# A nanobody on a nuclear transport factor 2 family protein

The surface covered by the nanobody was a stretch of β-strands rich in aromatic side chains, bordered by helix and loops. It belonged to a nuclear transport factor 2 family protein from Sphingobacteriaceae.

Target sequence: MKTIKIFSLTLSLLFLLTNVKAGKPHPHAMYSVKFSITAFIDADTRGICDGLTDIIADNAKFSIIRGDDMWSFNKKQLVDHMESMSGIKQNCTTSWNIVESFNSYVLIKVKMKYPTFSRYNYVTMNECSDGWKITNISSIFIQ

Starting nanobody: QVQLQESGGGLVQAGGSLRLSCAASGNIASLLVMGWYRQAPGKEREFVAAISFFGNTKYADSVKGRFTISRDNAKNTVYLQMNSLKPEDTAVYYCASIVTDYWGQGTQVTVSS

Structure prediction before any mutation:
């Protein structure tokens, strides 16, 4: 409680310092885990597809799993689908968390809650030379 | 949330053809895989055909070579072209969002001998 007043003053100073130092991210920082997952979620849920191709690895696989059925798609199909939805907002709430993290591997669970069902995306990322990129997405639907 | 409206059913003689349509609306995630199920009197609902947003298709063995599923993503409409119809194809046909298990109200197809 007492830190709120100090927080607002230090936030203003920190904002000025970060703006002065803000430039283009260096290659390793351009595609952090948070940056890449946020860009994917923005494309998937808000139709904001700027930079989408850059945060997905060329050999990435996307799968939809329902019972014994599986539908698999490559990067081009995934990106074309998401770009075809450019500007479309979905009626869902979204959260995500890291499930596993080892060296150059991370597994993220993205929860998308719609009014009558949920979609979970299990997103695998690997650290490449220019940052963290998506290499696999497995989607499941929960009622 | 997902709204599915079937049309195109009716009475047809064996060997004839019908084209079913399904106008769909709702969350894009629920429309990624769409398809058709059918239910004959006294039988359980069975899978007929499915199509992904990207055009990948799956068919029940009983309809392969006779039925063709397609979709128009711009219109959010899924079609089932049914050729060489047999009396055993008589059923109520349901459009479905496969990934969410949501169905429309169905359209009757009756194939007379």
């Amino acid at each position: 409680m007492k830190t709120i007043k100090i927080f607002s003053l230090t936030l203003s100073l920190l904002f000025l310092l970060t703006n002065v130092k803000a430039g283009k991210p260096h290659p390793h920082a351009m595609y952090s885990v948070k940056f890449s997952i946020t860009a994917f979620i923005d494309a998937d849920t808000r139709g904001i597809c700027d930079g989408l191709t850059d945060i997905i690895a060329d050999n990435a696989k996307f799968s939809i799993i329902r019972g014994d059925d599986m539908w698999s798609f490559n990067k081009k199909q995934l990106v074309d689908h998401m770009e075809s939805m450019s500007g479309i907002k979905q009626n869902c709430t979204t959260s995500w968390n890291i499930v596993e993290s080892f060296n150059s591997y991370v597994l993220i669970k993205v929860k998308m809650k719609y009014p009558t069902f949920s979609r979970y995306n299990y997103v695998t990322m690997n650290e490449c030379s220019d940052g963290w990129k998506i290499t696999n997405i497995s989607s499941i639907f929960i009622q | 949330q997902v709204q599915l409206q079937e049309s195109g059913g009716g009475l047809v003689q064996a060997g004839g053809s019908l084209r079913l349509s399904c106008a769909a609306s709702g969350n894009i995630a629920s429309l990624l895989v769409m398809g058709w199920y059918r239910q004959a009197p006294g039988k359980e609902r069975e899978f007929v055909a499915a199509i992904s947003f990207f055009g990948n298709t799956k068919y029940a063995d009983s309809v392969k070579g006779r039925f063709t599923i397609s979709r128009d993503n711009a219109k959010n409409t899924v079609y089932l072209q049914m050729n060489s119809l047999k009396p055993e194809d008589t059923a109520v046909y349901y459009c479905a969002s496969i990934v969410t298990d949501y169905w429309g109200q169905g359209t009757q197809v009756t194939v007379s001998s």

Residues are numbered sequentially along each chain, not by an antibody scheme. All structures and outcomes came from computational prediction and assessment of the interface, not from measurement.

At the start, the binder's CDR1 lay against the target's Y114, F117 and F141 and reached across to I64, H81 and M85. CDR2 covered the target's W71 and F73 and the neighboring helix, while CDR3 met its R66 and Q143. Each trial edited the working design, the best so far, and was compared with it. Edited positions always belong to the binder, and the residues they touched to the target.

## CDR3 beside R66

Trial 1 changed I to F at position 98, where the isoleucine only grazed R66. The variant ranked better and became the working design. The phenylalanine also made little contact, but its neighbors shifted. The backbone of binder T100 exchanged a hydrogen bond to Q143 for one to R66, and binder D101 settled against Q143, bonding to it through its own backbone. The ring probably helped indirectly, by reseating CDR3.

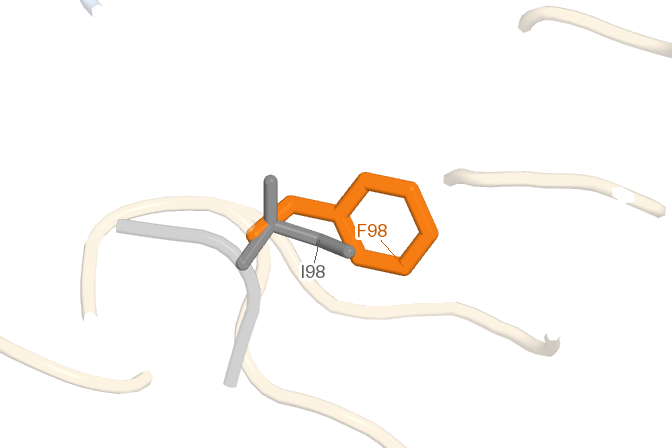
I to F at position 98, with the old side chain gray and the new one orange; target residues, blue in these close-ups, are too distant to appear here. Each close-up shows one of several predicted models, with close polar atoms joined by dashes; a bond that most other predictions lack is treated as absent in the text.

## The W71 strand and its neighbors

Trial 2 combined N to D at position 27, S to T at 52 and F to Y at 53. The asparagine had touched Y114, the serine W71 and F73, and the phenylalanine H81 and M85. Predicted binding was greatly reduced, and the complex could not be modelled with confidence. The edits were chemically modest, but a new charge or an extra methyl can be costly against aromatic rings. None could be singled out.

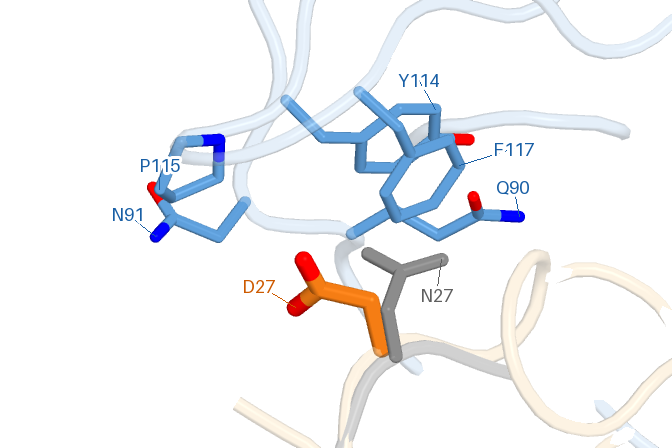
N to D at position 27, with target Y114, P115 and F117.

In trial 3, A to R at position 50 and S to Q at 52 replaced small residues lying on W71. D to T at 101 replaced the aspartate that formed a salt bridge with R66. The design ranked far worse, with no reliable placement on the target. Crowding over W71, loss of the charge pair, or both could have been responsible.

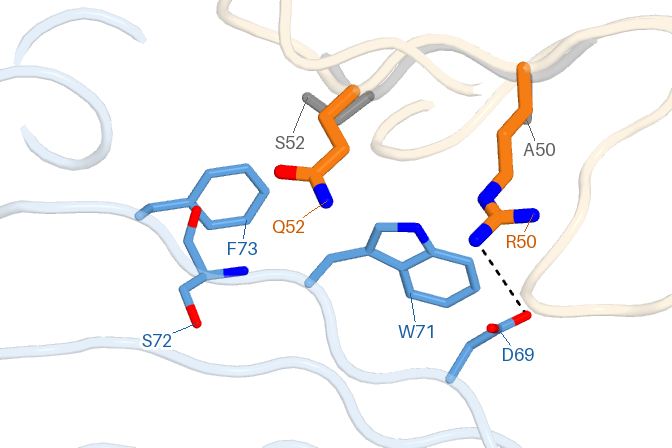
A to R at position 50 and S to Q at 52, with target D69, W71 and F73.

Trial 4 made L to E at position 32, I to T at 51 and K to T at 58. The leucine had rested on I64 and H81, and the isoleucine had brushed W71. The lysine had lain along W71, pairing with D69 and hydrogen bonding to the M70 backbone. Predicted affinity was much lower, and no dependable pose emerged. Glutamate is a poor partner for the nonpolar I64, and threonine has neither the reach nor the charge of lysine.

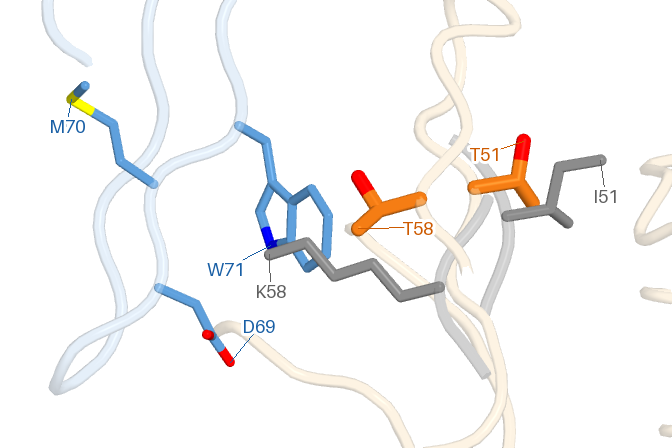
K to T at position 58 and I to T at 51, with target D69, M70 and W71.

Trial 5 brought together L to S at position 32, F to I at 54 and V to L at 99. The leucine had met I64 and H81, while the phenylalanine nestled among F73, Q77, L78 and H81. The valine had touched F141 and bonded to R66 through its backbone. This combination ranked far worse and left the binding mode uncertain. Shrinking the side chains at 32 and 54 plausibly left the space between strand and helix underfilled.

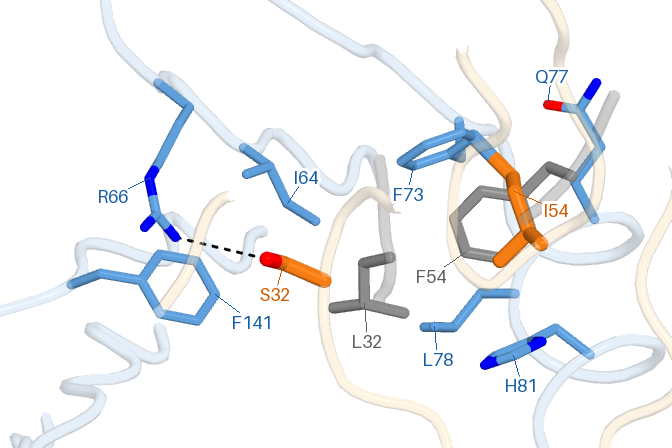
F to I at position 54 and L to S at 32, with target I64, F73, L78 and H81.

## Around F117 and F141

The edits of trial 6 were S to Y at position 30, V to S at 99 and T to G at 100. The serine and threonine had touched F117 and the valine F141, and the backbone at both 99 and 100 had bonded to R66. Predicted binding fell sharply, with no trustworthy complex. The smaller residues may have loosened CDR3, or the tyrosine may have lacked room.

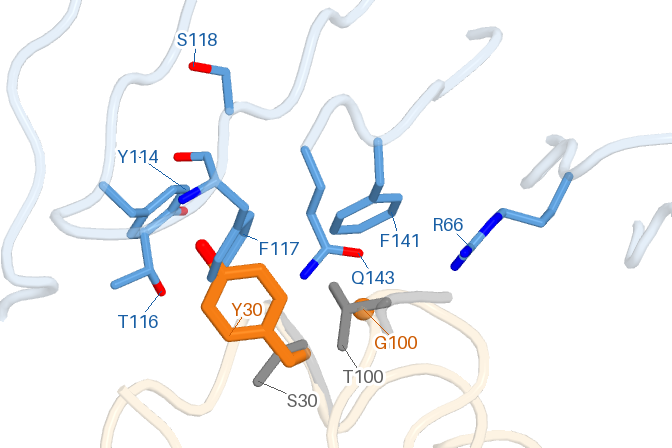
T to G at position 100 and S to Y at 30, overlaid on the earlier pose with target R66, F117 and F141.

Trial 7 introduced A to N at position 29, S to E at 30 and D to H at 101. The old residues had contacted F141, F117, and R66 and Q143, respectively. The variant ranked worse. Its asparagine hydrogen bonded to Q90, Y114 and R119, and its glutamate still touched F117. The histidine offered R66 a hydrogen bond in place of the salt bridge, and binder T100 lost its backbone bond to R66. The new polar contacts perhaps could not repay a weaker hold on that arginine.

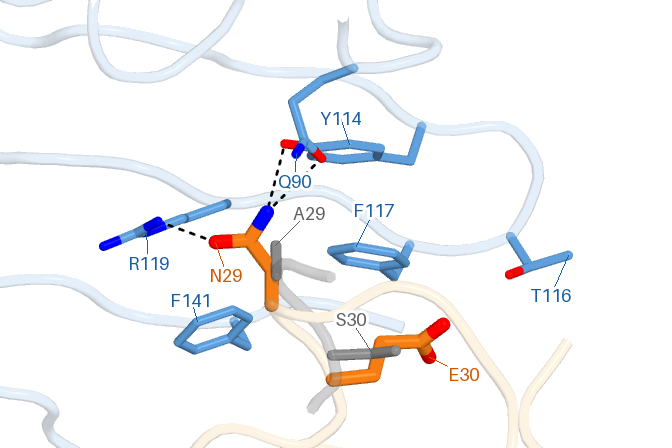
A to N at position 29 and S to E at 30, with target Q90, Y114, F117 and R119.

## Across the strands and the helix

Trial 8 was a single edit, N to G at position 56, where the asparagine had lain against W71 and F73. Predicted affinity dropped steeply, and the nanobody had no well-defined pose. Glycine removes the side chain and frees the backbone, so either lost cover over the rings or a floppier CDR2 could explain the result.

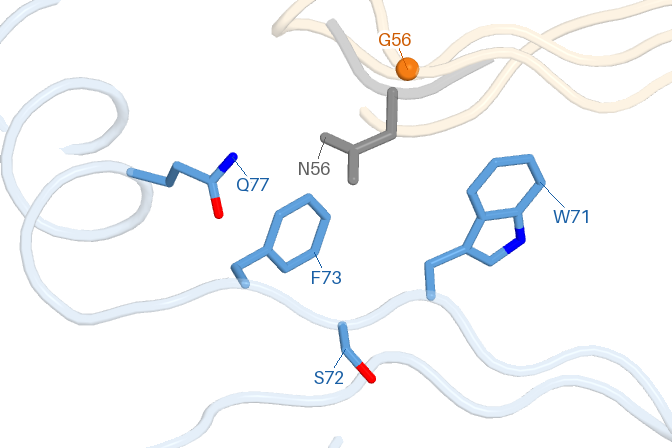
N to G at position 56, with target W71, S72 and F73.

Trial 9 joined I to Y at position 28, F to S at 54 and K to V at 58. The isoleucine had touched M85 and I88, the phenylalanine F73 and the helix, and the lysine D69, M70 and W71. The result ranked far worse and could not be placed reliably. CDR2 had given up both a ring and a salt bridge, a likely cause, though the tyrosine may have contributed.

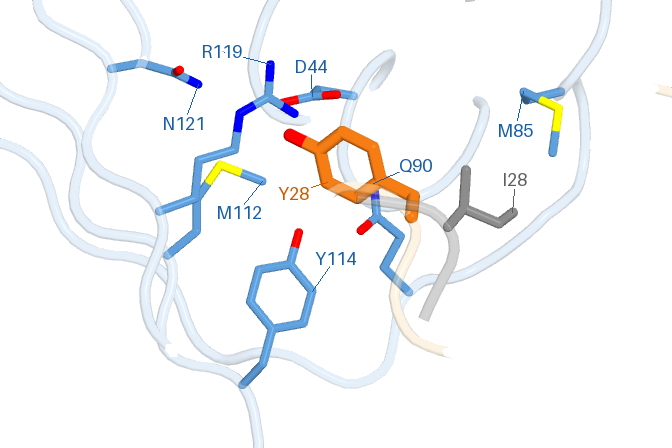
I to Y at position 28, overlaid on the earlier pose with target M85, Q90 and Y114.

In trial 10, L to W at position 32 altered the contact with I64 and H81, and F to Q at 54 the contact with F73 and the helix. F to W at 98 changed a residue at the fringe of R66. Predicted binding was much reduced, and the pose was doubtful. Tryptophan may have been too bulky at 32, and glutamine too polar beside F73 and L78.

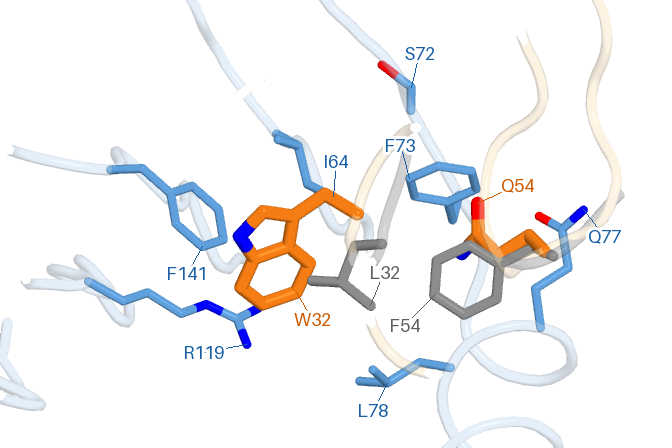
L to W at position 32 and F to Q at 54, overlaid on the earlier pose with target I64, F73 and L78.

Trial 11 changed S to G at position 30, L to F at 32 and D to F at 101. These residues had met F117, I64 and H81, and R66 and Q143, respectively. It ranked far worse, yielding no convincing complex. Phenylalanine at 32 kept the nonpolar character but altered the shape, while the loss of the salt bridge at 101 offered another explanation.

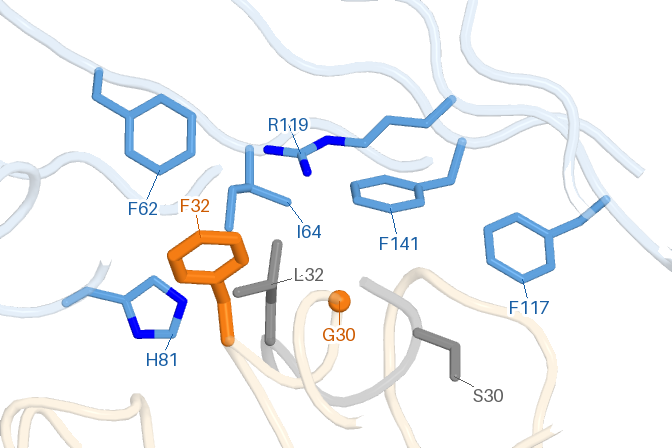
L to F at position 32 and S to G at 30, with target I64, H81 and F117.

Trial 12 combined N to D at position 27, beside Y114, with N to L at 56, over W71 and F73, and F to I at 98, near R66. Predicted affinity was far lower, with no secure placement. The edit at 98 undid the gain of trial 1, but the starting design had held a pose with isoleucine there. That cast suspicion on the new charge at 27 or the branched leucine at 56.

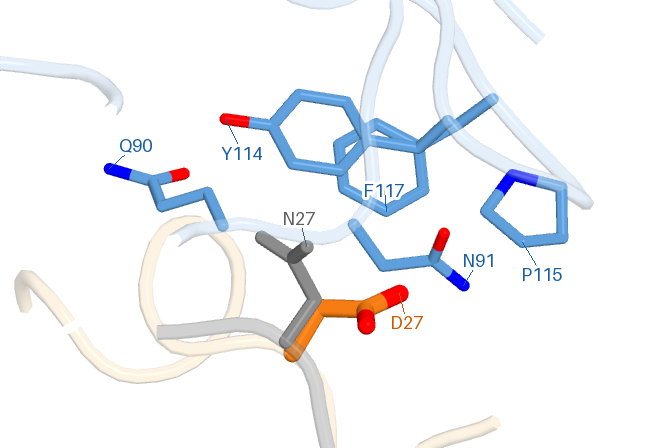
N to D at position 27, with target N91, Y114 and F117.

Trial 13 made I to H at position 28, F to V at 53 and T to S at 100. The old side chains had touched M85 and I88, H81 and M85, and F117, respectively. The design ranked much worse, and its orientation was unresolved. Each edit reduced nonpolar surface, so small losses may have added up.

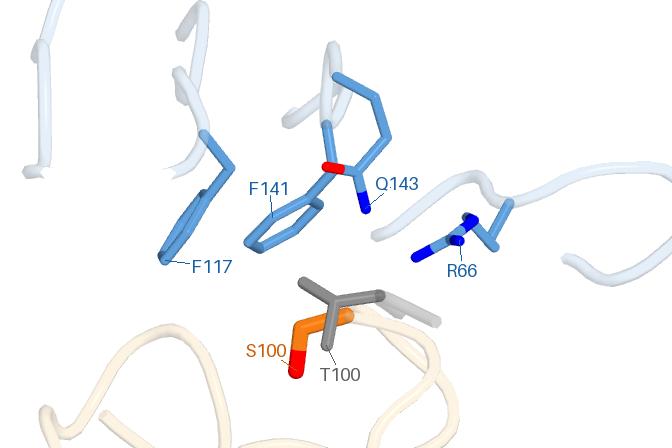
T to S at position 100, with target R66, F117, F141 and Q143.

For trial 14, the edits were S to G at position 30, L to G at 32 and F to S at 54. The original residues had covered F117, I64 and H81, and F73 and the helix. Predicted binding was severely reduced, leaving no credible pose. Stripping the leucine and phenylalanine probably removed much of the hydrophobic contact at the center of the site.

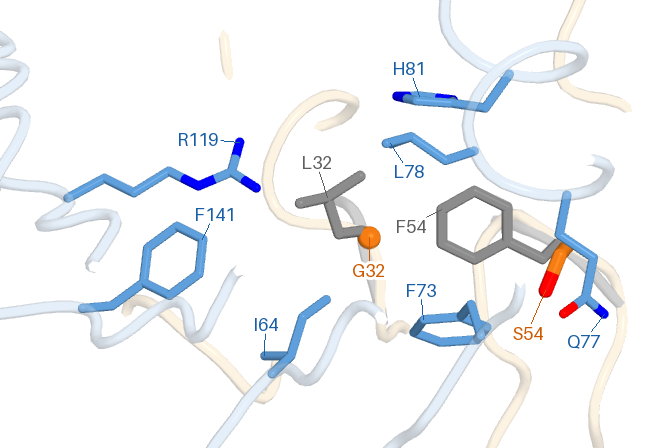
F to S at position 54 and L to G at 32, overlaid on the earlier pose with target I64, F73, L78 and H81.

## From Y114 to the W71 strand

Trial 15 brought N to Y at position 27, V to I at 33 and K to R at 58. The asparagine had touched Y114, the valine W71, and the lysine D69, M70 and W71. Predicted affinity was higher, and all three edits entered the working design. The tyrosine spread over Y114, P115 and F117, the isoleucine reached I64 as well as W71, and the arginine preserved the lysine's interactions. Broader nonpolar contact with an intact salt bridge was the likely benefit, though no edit was tested alone.

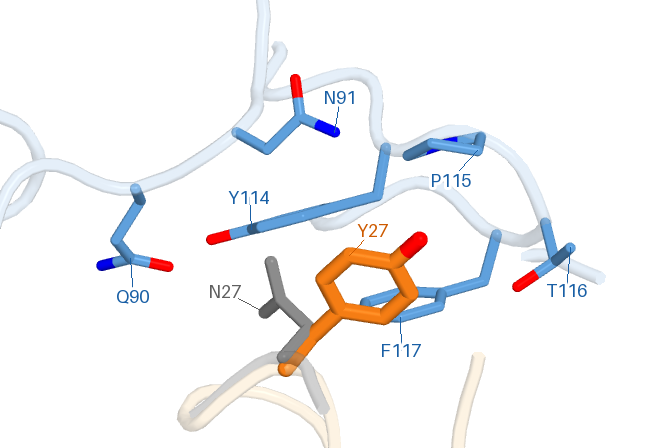
N to Y at position 27, with target Y114, P115 and F117.

Trial 16 changed T to M at position 57, which made only glancing contact with W71. Predicted binding was essentially unchanged, and the threonine stayed. The methionine hardly met W71 either, suggesting that this side chain lay outside the interface proper.

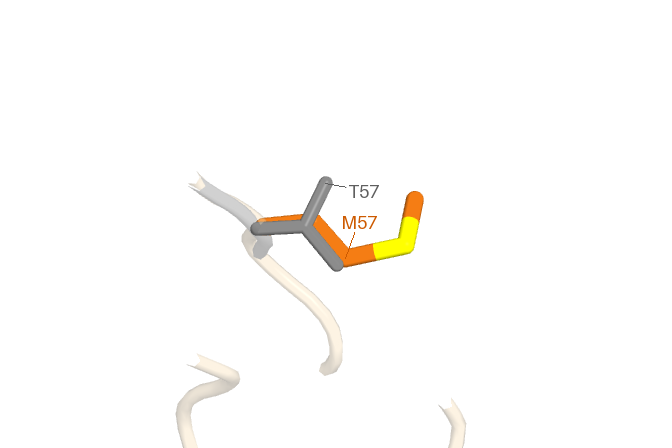
T to M at position 57, with no target residue near enough to be drawn.

Trial 17 combined I to W at position 51, F to D at 53 and N to K at 56. The isoleucine had skimmed W71, the phenylalanine had touched H81, and the asparagine had covered W71 and F73. The variant ranked better, and all three edits were carried forward. The lysine stayed on both rings and added a hydrogen bond to the S72 backbone. The aspartate still met H81, while the tryptophan made no consistent target contact. Elsewhere, binder F54 gained contact with I64 and L78, and F98 with D69, whereas A29 lost F141 and L32 lost H81. The new bond and a reseated CDR2 may have shared the credit.

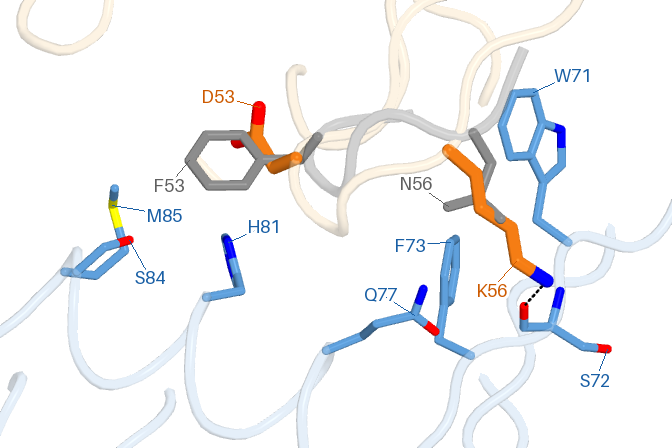
N to K at position 56 and F to D at 53, with target W71, S72, F73 and H81.

Trial 18 changed A to Y at position 50, where the alanine sat against W71. It ranked far worse, and no reliable complex was predicted. As the sole edit, the tyrosine was responsible, probably because a spot suited to a methyl group could not take a ring.

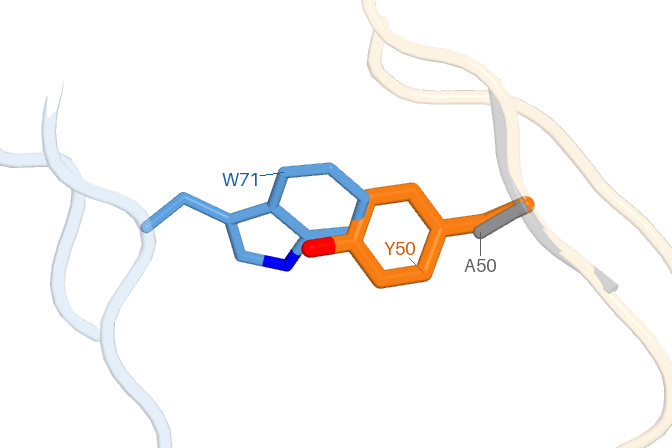
A to Y at position 50, overlaid on the earlier pose with target W71.

## The interface as a whole

The best design was that of trial 17, carrying the edits of trials 1, 15 and 17. It ranked far better than the start, and its interface was predicted with confidence.

Final nanobody: QVQLQESGGGLVQAGGSLRLSCAASGYIASLLIMGWYRQAPGKEREFVAAWSDFGKTRYADSVKGRFTISRDNAKNTVYLQMNSLKPEDTAVYYCASFVTDYWGQGTQVTVSS

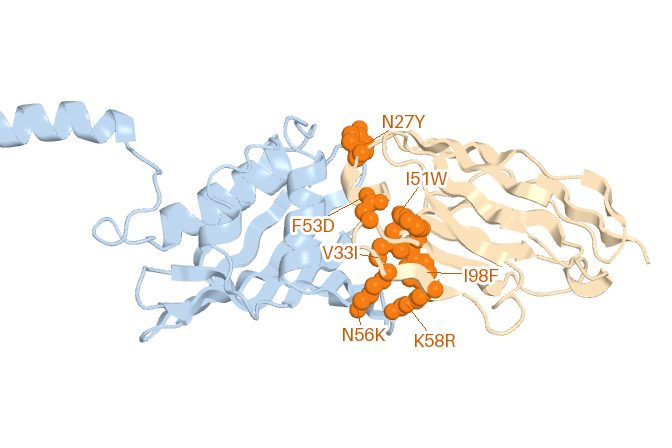
The whole final complex, with the target pale blue, the binder pale orange and side chains that differ from the start as orange spheres.

The predictions favored close cover of the target's W71 and F73. Single edits made the clearest case, for a small residue at binder position 50 and against glycine at 56, where lysine served in the best design. Phenylalanine at 98 also helped on its own, whereas position 57 accepted methionine without benefit.

The remaining preferences rested on grouped edits and were less certain. Binder F54, L32 and I33 supplied nonpolar contact around the target's I64, with F54 extending to F73 and the helix, and every variant that replaced L32 or F54 ranked far worse. Tyrosine at 27 suited the target's Y114 and F117. The favored charges were a long positive side chain at 58 for the target's D69 and an aspartate at 101 for its R66, which also held the CDR3 backbone. By these predictions, a binder should avoid bulk at 50 and 52, glycine at 56, aspartate at 27, reshaping of 32 or 54, and the loss of either salt bridge.